We begin with a minibinder of 64 residues, whose three helices lie against the strands and loops of a DUF1934 domain-containing protein from Bacillota.

Here is the target: MRDIMLKIKGMTVTHRDEQDQHEDVVEFITEGKLYKRGKTTYVTYLESELSGLEGCRTSLAICENKVKMKRSGKPLGTSTMIEFEKGKRFEGYYDTPFGAVGMEVLTNSITDYLPDVNGKGRLSIDYDVSFRGLAESRNKLDIEIM

And here is the starting design: GPELKDSDQNALVDALADFEVKKARGLVSQISEEEQENLERLADPMHKIYPEAFEAKLKRHAAQ

This is the structural model for those sequences.
Amino acid sequence: MRDIMLKIKGMTVTHRDEQDQHEDVVEFITEGKLYKRGKTTYVTYLESELSGLEGCRTSLAICENKVKMKRSGKPLGTSTMIEFEKGKRFEGYYDTPFGAVGMEVLTNSITDYLPDVNGKGRLSIDYDVSFRGLAESRNKLDIEIM
Amino acid sequence: GPELKDSDQNALVDALADFEVKKARGLVSQISEEEQENLERLADPMHKIYPEAFEAKLKRHAAQ
């Protein structure tokens, strides 16, 4: 298990806003861990107040063309788990203390240049999210191991 | 009021506001009655938690 520093960049574009300029970009540097177990690479990192996720931890399991992302510790006790695979539509739930909402994630692309043991690397995921077809957004998550 | 920085909750509040506007316009026939009830149940507490963000999103969707 390797202690790492990561640069995290998240971009969300809300497609149907009246100005089409409703881009939210969050970028921060944080601490995390990288390890490999079999063919799976694991990356965990602390979220930042800059993303509104202070106290949350994100865990990524990366294997070939699939990424499983778990995020927990959010305000209000919410949690998410998303599976990314190019060209696939994942159907899951966003859990809240008030109930769960159906969530759909379409993975547009995954670019995986993560290292096995040492060195720099990058992971990028481009995806669309909706809640039962409502409030569709396009998202890009960029993770750079420094 | 409180600033909505959590991207997942922001997207959920946006979806709930979108639902309220579409419901008022009669444009929710593709959403099952069970799911509509679920969205309605979530809308009230999220509106109370993030009143300014919810209202801003309602105005944005209503302008479309």

Every structure and binding outcome we discuss is computed rather than measured.

The binder's first helix rests against target Tyr94, Phe131 and Leu134, and forms a salt bridge to Arg71. Its second helix follows the target from Phe98 to Val101 and also reaches Arg132, while its third helix and tail meet target His22 and Arg16. Each variant swaps one or two binder residues in the best design so far, which we call the incumbent.

Consider Leu42→Val. Relative to the start, predicted affinity rises sharply. Leucine, on the second helix, lies against target Phe98, Gly99 and Val101, and valine keeps the latter two. Elsewhere, binder Ser7 and Asp8 gain hydrogen bonds to target Thr12 and Asn139, respectively. A shorter side chain may let the whole binder settle more snugly against the strands. We carry Val42 forward.

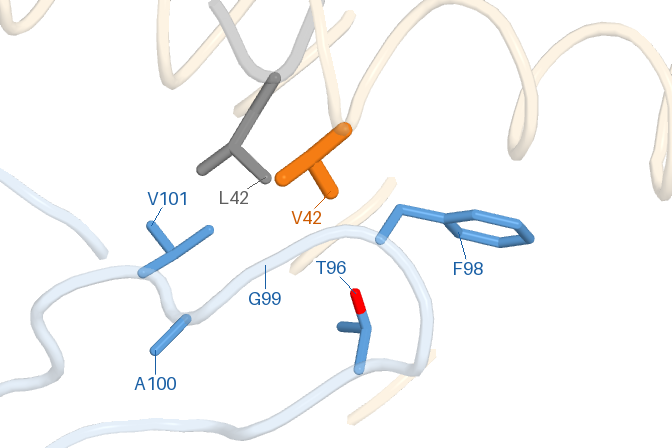
Leu42→Val beside target Phe98, Gly99 and Val101, with the old side chain gray, the new one orange and target residues blue. Dashes in these pictures mark polar contacts in a single prediction; only those that persist from model to model count as bonds in the text.

With His61→Ile in place, the binder is expected to bind far worse. This third-helix histidine only grazes target Ala135, and isoleucine only grazes Arg16, so the local contacts explain little. The cost may be indirect, since binder Asp18 loses its hydrogen bond to the backbone of target Ala135. We keep histidine.

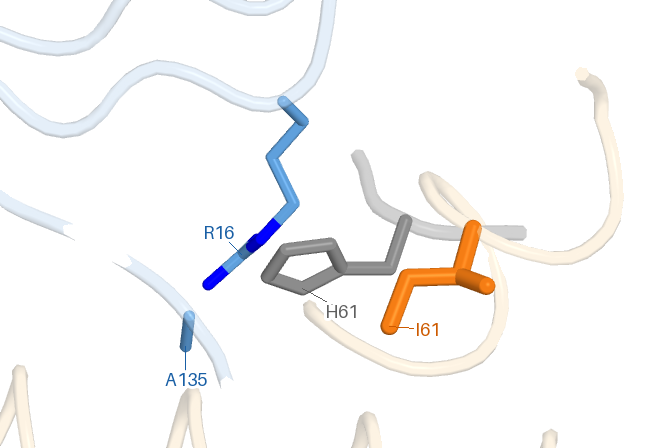
His61→Ile with target Arg16 and Ala135.

When Ala15→Val and Glu35→Trp enter together, predicted binding is greatly weakened. In the incumbent, Ala15 on the first helix nestles against target Phe131 and Leu134, while Glu35 on the second pairs with target Arg132. The variant cannot be placed reliably on the target. Crowding and a lost charge pair are both plausible causes, but we cannot separate the swaps, and neither stays.

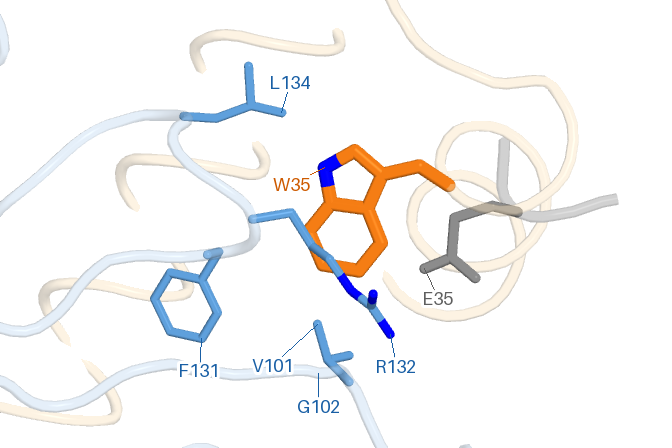
Glu35→Trp near target Phe131, Arg132 and Leu134.

For the Ile31→Tyr variant, computed affinity improves. From its loop in the binder, isoleucine hardly reaches target Arg132. Tyrosine lies against both Arg132 and Leu134 and hydrogen-bonds to the Arg132 backbone. A ring tipped with a hydroxyl seems well suited to a target loop offering both nonpolar surface and exposed backbone, even though binder Asn38 loses its hydrogen bond to target Ala100. Tyr31 joins Val42 in the incumbent.

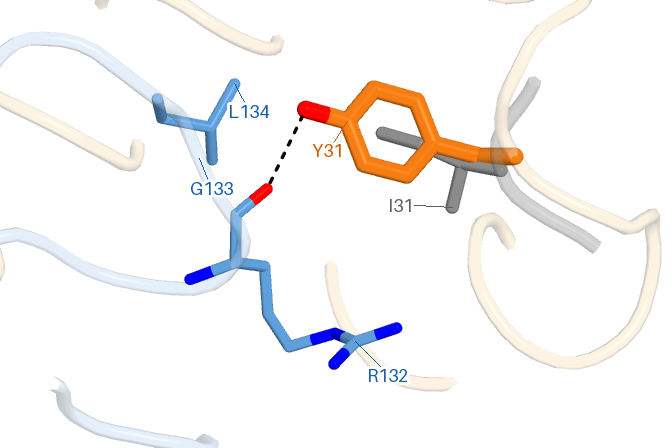
Ile31→Tyr beside target Arg132, Gly133 and Leu134.

The variant with Asp6→Ile and Arg60→Gln is predicted to bind less tightly than the incumbent. Asp6, in the binder's opening loop, has a salt bridge to target Arg71 and a backbone hydrogen bond to Ser51; isoleucine leans on target Val26 instead. On the third helix, glutamine still touches target Arg16 but gives up arginine's links to Asp20 and His22. The binder also shifts position. Either lost salt bridge could matter, and we keep neither swap.

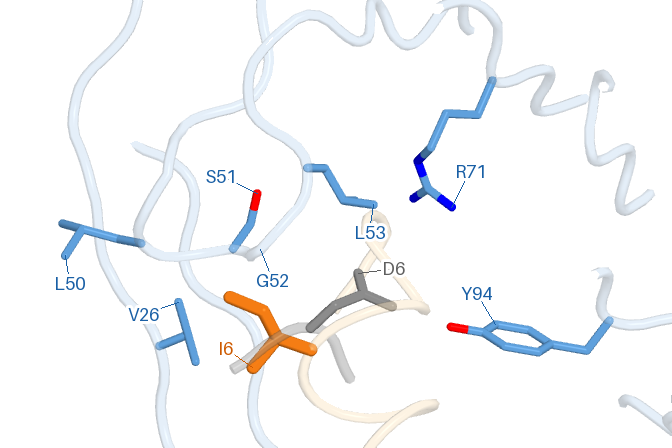
Asp6→Ile among target Val26, Ser51, Leu53 and Arg71.

Now take Met46→Leu. Predicted affinity is neither raised nor lowered to any real extent. Methionine on the second helix skims target Thr96, and leucine skims Phe98. Trading one marginal hydrophobic contact for another appears to matter little, so the incumbent stands.

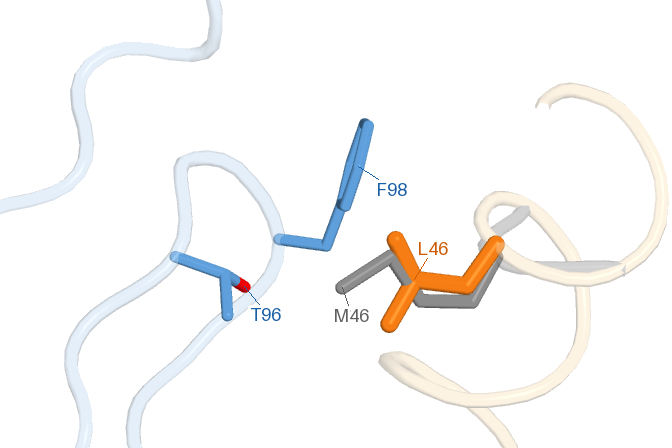
Met46→Leu with target Thr96 and Phe98.

With His61→Met, modelled binding is far worse. In the present incumbent, His61 rests against target Arg16 and hydrogen-bonds to it, whereas methionine finds no lasting contact. A flexible, largely nonpolar chain is probably a poor substitute for a ring whose nitrogen can accept a hydrogen bond from arginine. His61 stays.

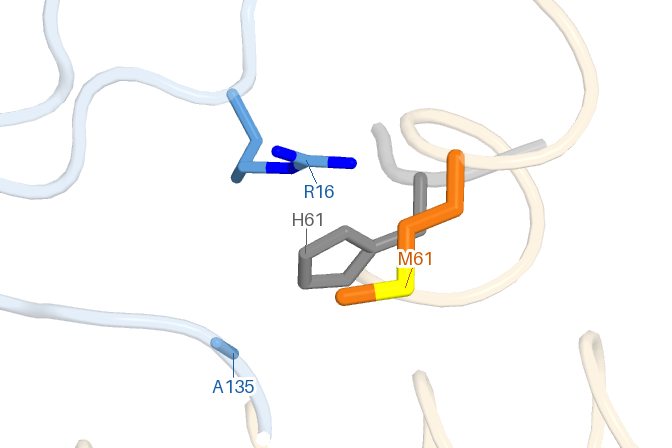
Target Arg16 and Ala135 around the His61→Met swap.

When we introduce Met46→Gln and Tyr50→Ile, predicted binding weakens severely. Met46 has only a glancing contact with target Thr96, as does Tyr50, in the following loop, with target Leu76. Yet the variant has no dependable bound arrangement. Those contacts do not explain the loss; perhaps one or both residues support the binder's own fold. Both swaps are dropped.

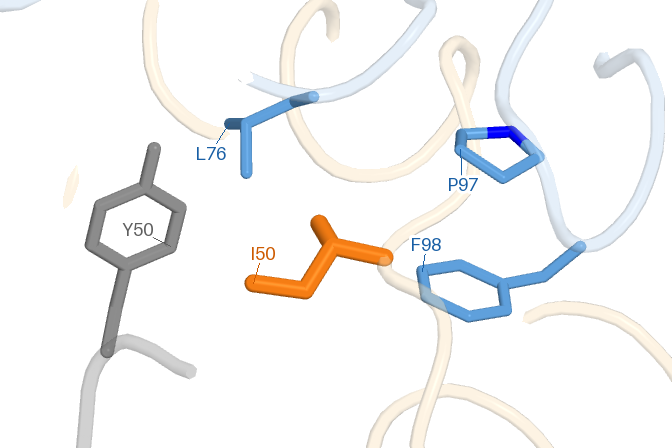
Tyr50→Ile, with the variant overlaid on the earlier design's pose, near target Leu76, Pro97 and Phe98.

For Met46→Trp, computed affinity declines. Despite its large ring, tryptophan merely brushes target Thr96, just as methionine does. Binder Asn38 even regains its hydrogen bond to the backbone of target Ala100, so the contacts leave the decline unexplained. We keep methionine.

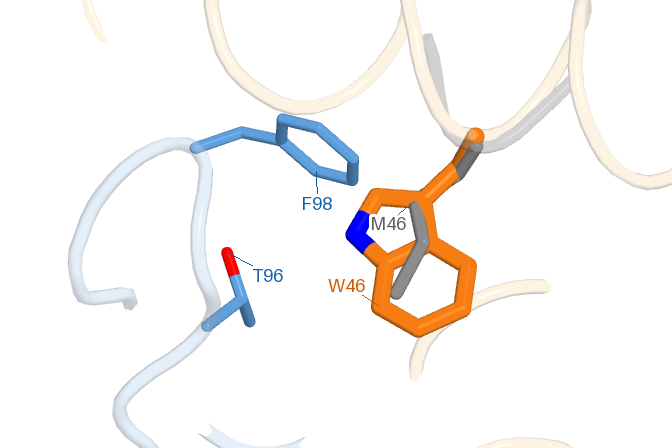
Met46→Trp beside target Thr96 and Phe98.

The Leu12→Val variant is expected to bind much less tightly. From the first helix, leucine reaches a hydrophobic patch formed by target Tyr94, Val101 and Phe131. Valine touches the aromatic rings but loses Val101, and binder Lys5 loses contacts as well. The same shortening that helps at position 42 seems to leave this patch underfilled, and valine is also less comfortable in a helix. Leu12 stays.

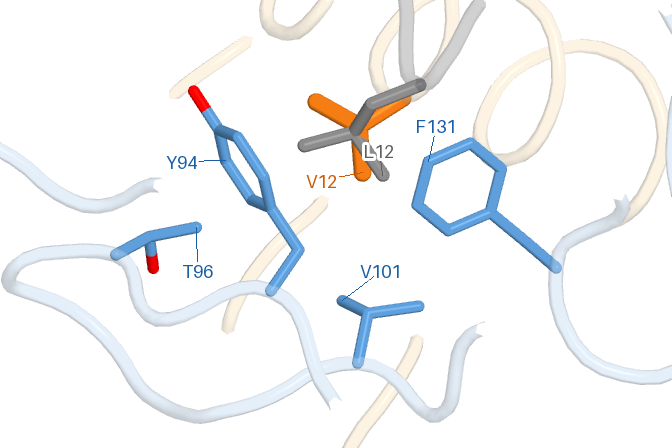
Leu12→Val among target Tyr94, Val101 and Phe131.

Consider next Val42→Trp. Predicted affinity falls steeply. Valine sits against target Gly99 and Val101, and with tryptophan no trustworthy placement emerges. Since valine also outperforms leucine here, we can infer that the helix approaches this strand too closely to accommodate bulk. We retain valine.

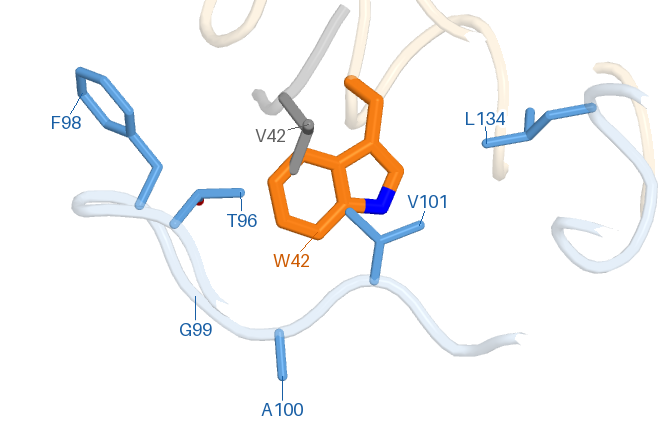
Val42→Trp beside target Phe98, Gly99, Ala100 and Val101.

With Gln9→Thr in place, the binder is expected to bind about the same. Glutamine on the first helix lightly touches target Leu53, Leu76, Thr78 and Tyr94, while threonine makes a hydrogen bond to Tyr94. Meanwhile, binder Asp6 gains a salt bridge to target Lys74 and binder Lys5 loses contacts. The gains and losses may cancel, and the incumbent is unchanged.

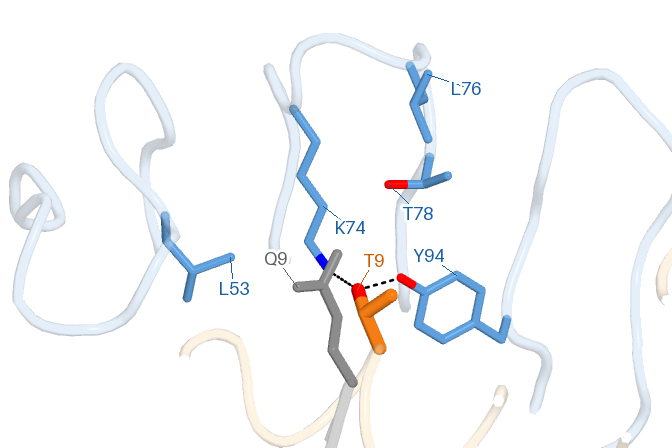
Gln9→Thr with target Leu53, Leu76, Thr78 and Tyr94.

When Glu35→Leu is introduced, computed binding is greatly weakened. Glutamate forms a salt bridge with target Arg132, which uncharged leucine cannot do, and the variant's position on the target becomes uncertain. This swap comes alone, so it makes a stronger case than the earlier tryptophan variant that the negative charge matters. Glu35 stays.

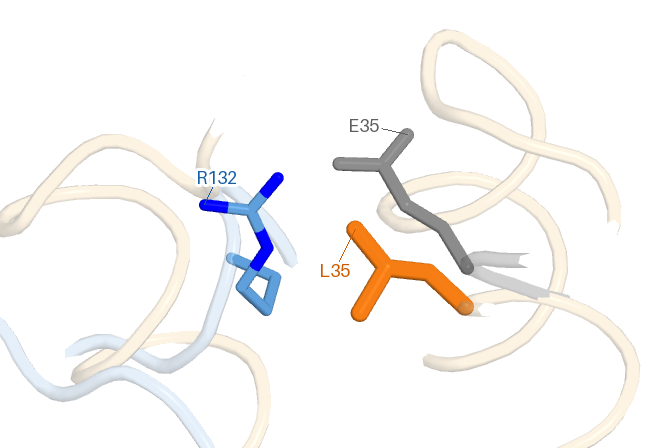
Glu35→Leu near target Arg132, with the variant superimposed on the earlier design's pose.

For Leu12→Phe with Arg41→Lys, predicted affinity holds steady. Phenylalanine keeps leucine's contacts with target Tyr94, Val101 and Phe131 and adds Thr96. On the second helix, lysine, like arginine, only brushes target Phe98. The patch around position 12 apparently has room for a larger hydrophobe, but the pair brings no clear benefit and is not kept.

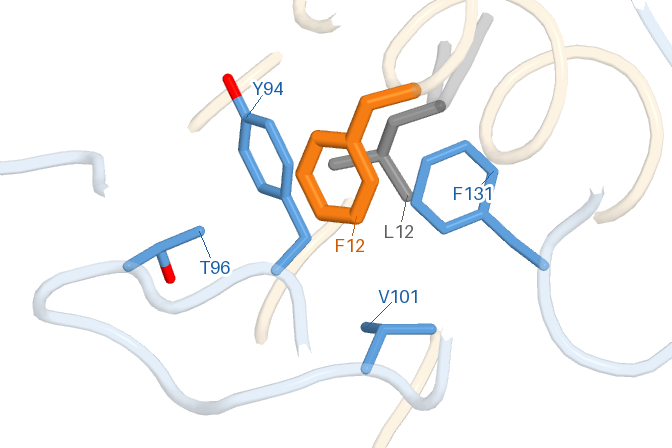
Leu12→Phe among target Tyr94, Thr96, Val101 and Phe131.

The variant combining Phe19→Tyr and Tyr31→Val is predicted to bind far less tightly. Either ring at position 19, on the first helix, rests on target Leu134. Valine at 31, however, loses tyrosine's hold on target Arg132 and Leu134, including the backbone hydrogen bond, and scarcely reaches Gly133. Given tyrosine's earlier advantage over isoleucine, position 31 is the likelier cause, though the new hydroxyl at 19 could contribute. Neither swap stays.

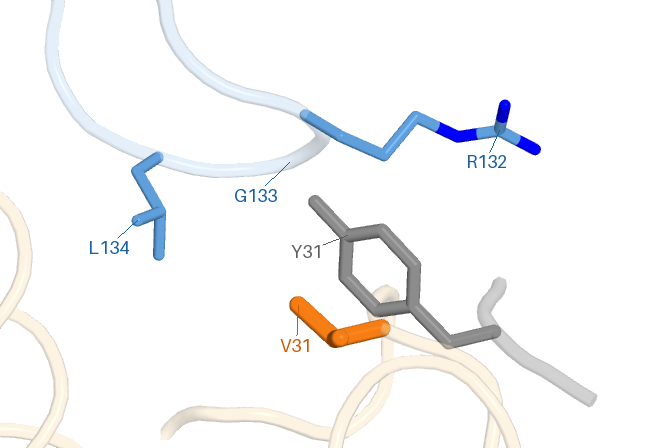
Tyr31→Val beside target Arg132, Gly133 and Leu134.

Now consider His61→Gln. Modelled affinity is much lower. Glutamine still lies against target Arg16 but lacks histidine's hydrogen bond to it, so polarity alone seems insufficient. With isoleucine and methionine also faring badly, the ring's particular shape and bonding geometry may be what counts. We keep histidine.

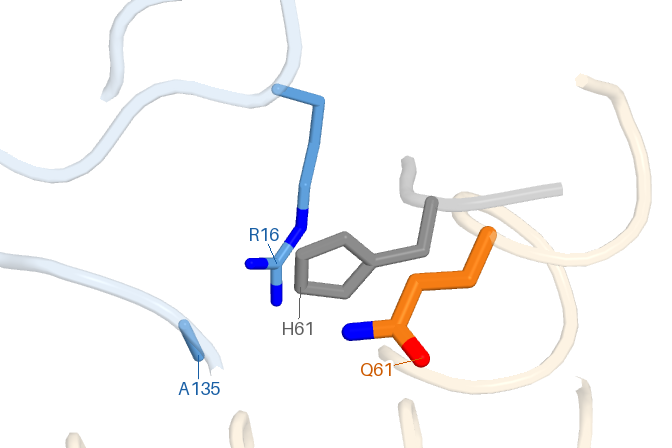
His61→Gln near target Arg16 and Ala135.

With Lys5→His, expected binding is much the same. Both side chains, in the opening loop, touch target Val26, Leu50 and Ser51. Histidine gives up target Gly52 and adds a hydrogen bond to the Leu50 backbone, apparently an even trade. The incumbent keeps lysine.

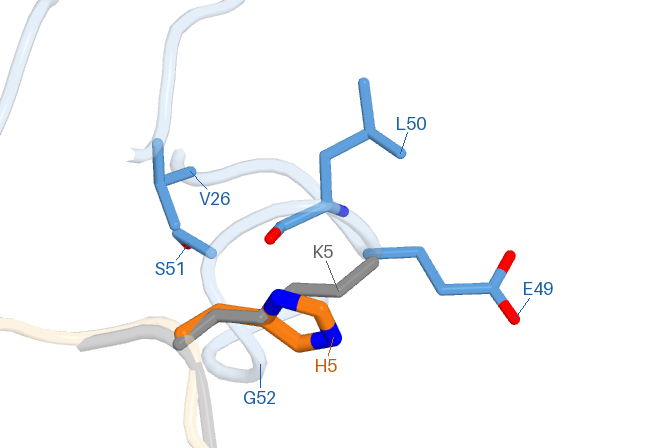
Lys5→His among target Val26, Leu50, Ser51 and Gly52.

When Ala11→Ser and Pro45→Gly are introduced, predicted binding improves. Alanine on the first helix makes only faint contact with the target's strands, whereas serine hydrogen-bonds to Ser137 and Asn139 there. On the second helix, glycine loosens proline's contact with target Phe98. Binder Gln9 also gains hydrogen bonds to target Tyr94 and the Lys74 backbone. A small hydroxyl meeting polar partners is an appealing explanation, but replacing proline may also let the helix adjust, so we cannot credit either alone. Both swaps enter the incumbent.

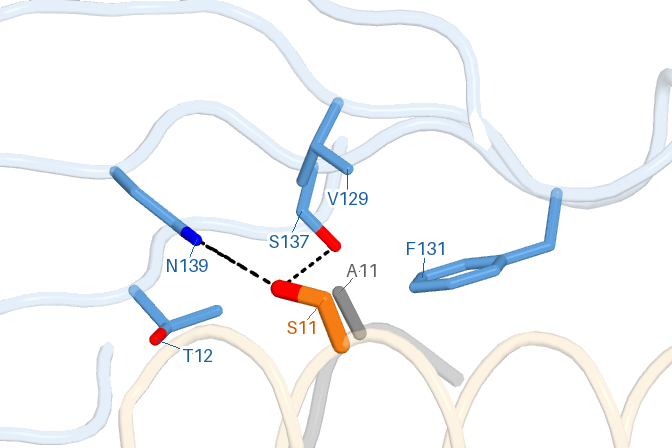
Ala11→Ser with target Val129, Phe131, Ser137 and Asn139.

For Leu12→Met with Arg60→Gln, computed affinity declines. Methionine retains leucine's hydrophobic partners and adds target Thr96. Glutamine replaces a like-charge encounter with target Arg16 by a hydrogen bond, but leaves His22. Much of that looks favorable, yet binder Gln9 loses its hydrogen bonds to target Lys74 and Tyr94. Both variants containing Arg60→Gln fare worse, which casts suspicion on that swap without isolating it. The incumbent stands.

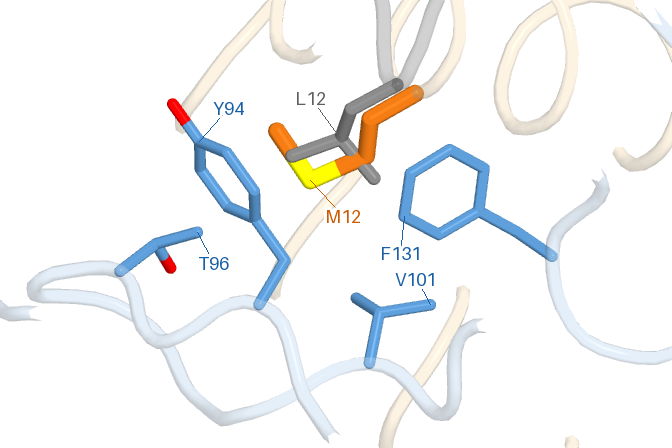
Leu12→Met among target Tyr94, Thr96, Val101 and Phe131.

The best design overall therefore carries Ala11→Ser, Ile31→Tyr, Leu42→Val and Pro45→Gly. It is predicted to bind far better than the start, with a confidently modelled interface.

Here is its sequence: GPELKDSDQNSLVDALADFEVKKARGLVSQYSEEEQENLERVADGMHKIYPEAFEAKLKRHAAQ

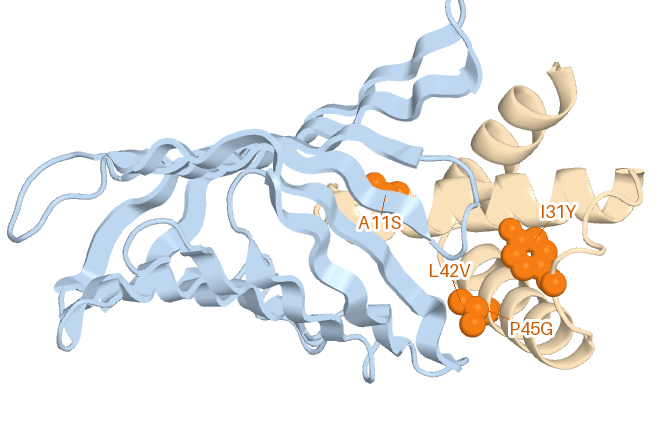
The whole final complex, with the target pale blue, the binder pale orange and side chains that differ from the start as orange spheres.

So what does this target want from a binder? The predictions favor a hydrophobic center with carefully sized side chains. Binder position 12 needs enough reach to span target Tyr94, Val101 and Phe131, which leucine provides and phenylalanine seems to match. Position 42 does best with compact valine against target Gly99 and Val101. Binder Ala15 and Phe19 cover target Leu134, and tyrosine at 31 grips the same loop through both its ring and its hydrogen bond.

Around that center, the predictions favor specific polar partners: glutamate at 35 for target Arg132, and histidine at 61 for target Arg16. Serine at 11, facing target Ser137 and Asn139, is favored in company with glycine at 45. Binder Asp6 and Asp8 pair with target Arg71, and Arg60 seems worth retaining, although no variant tests any of these alone.

The predictions argue against shortening position 12 to valine, putting tryptophan at 42 or 46, using isoleucine or valine at 31, removing the charge at 35, and replacing His61. They also caution against trusting an added hydrogen bond by itself, since those at binder positions 5 and 9 leave expected binding about where it is.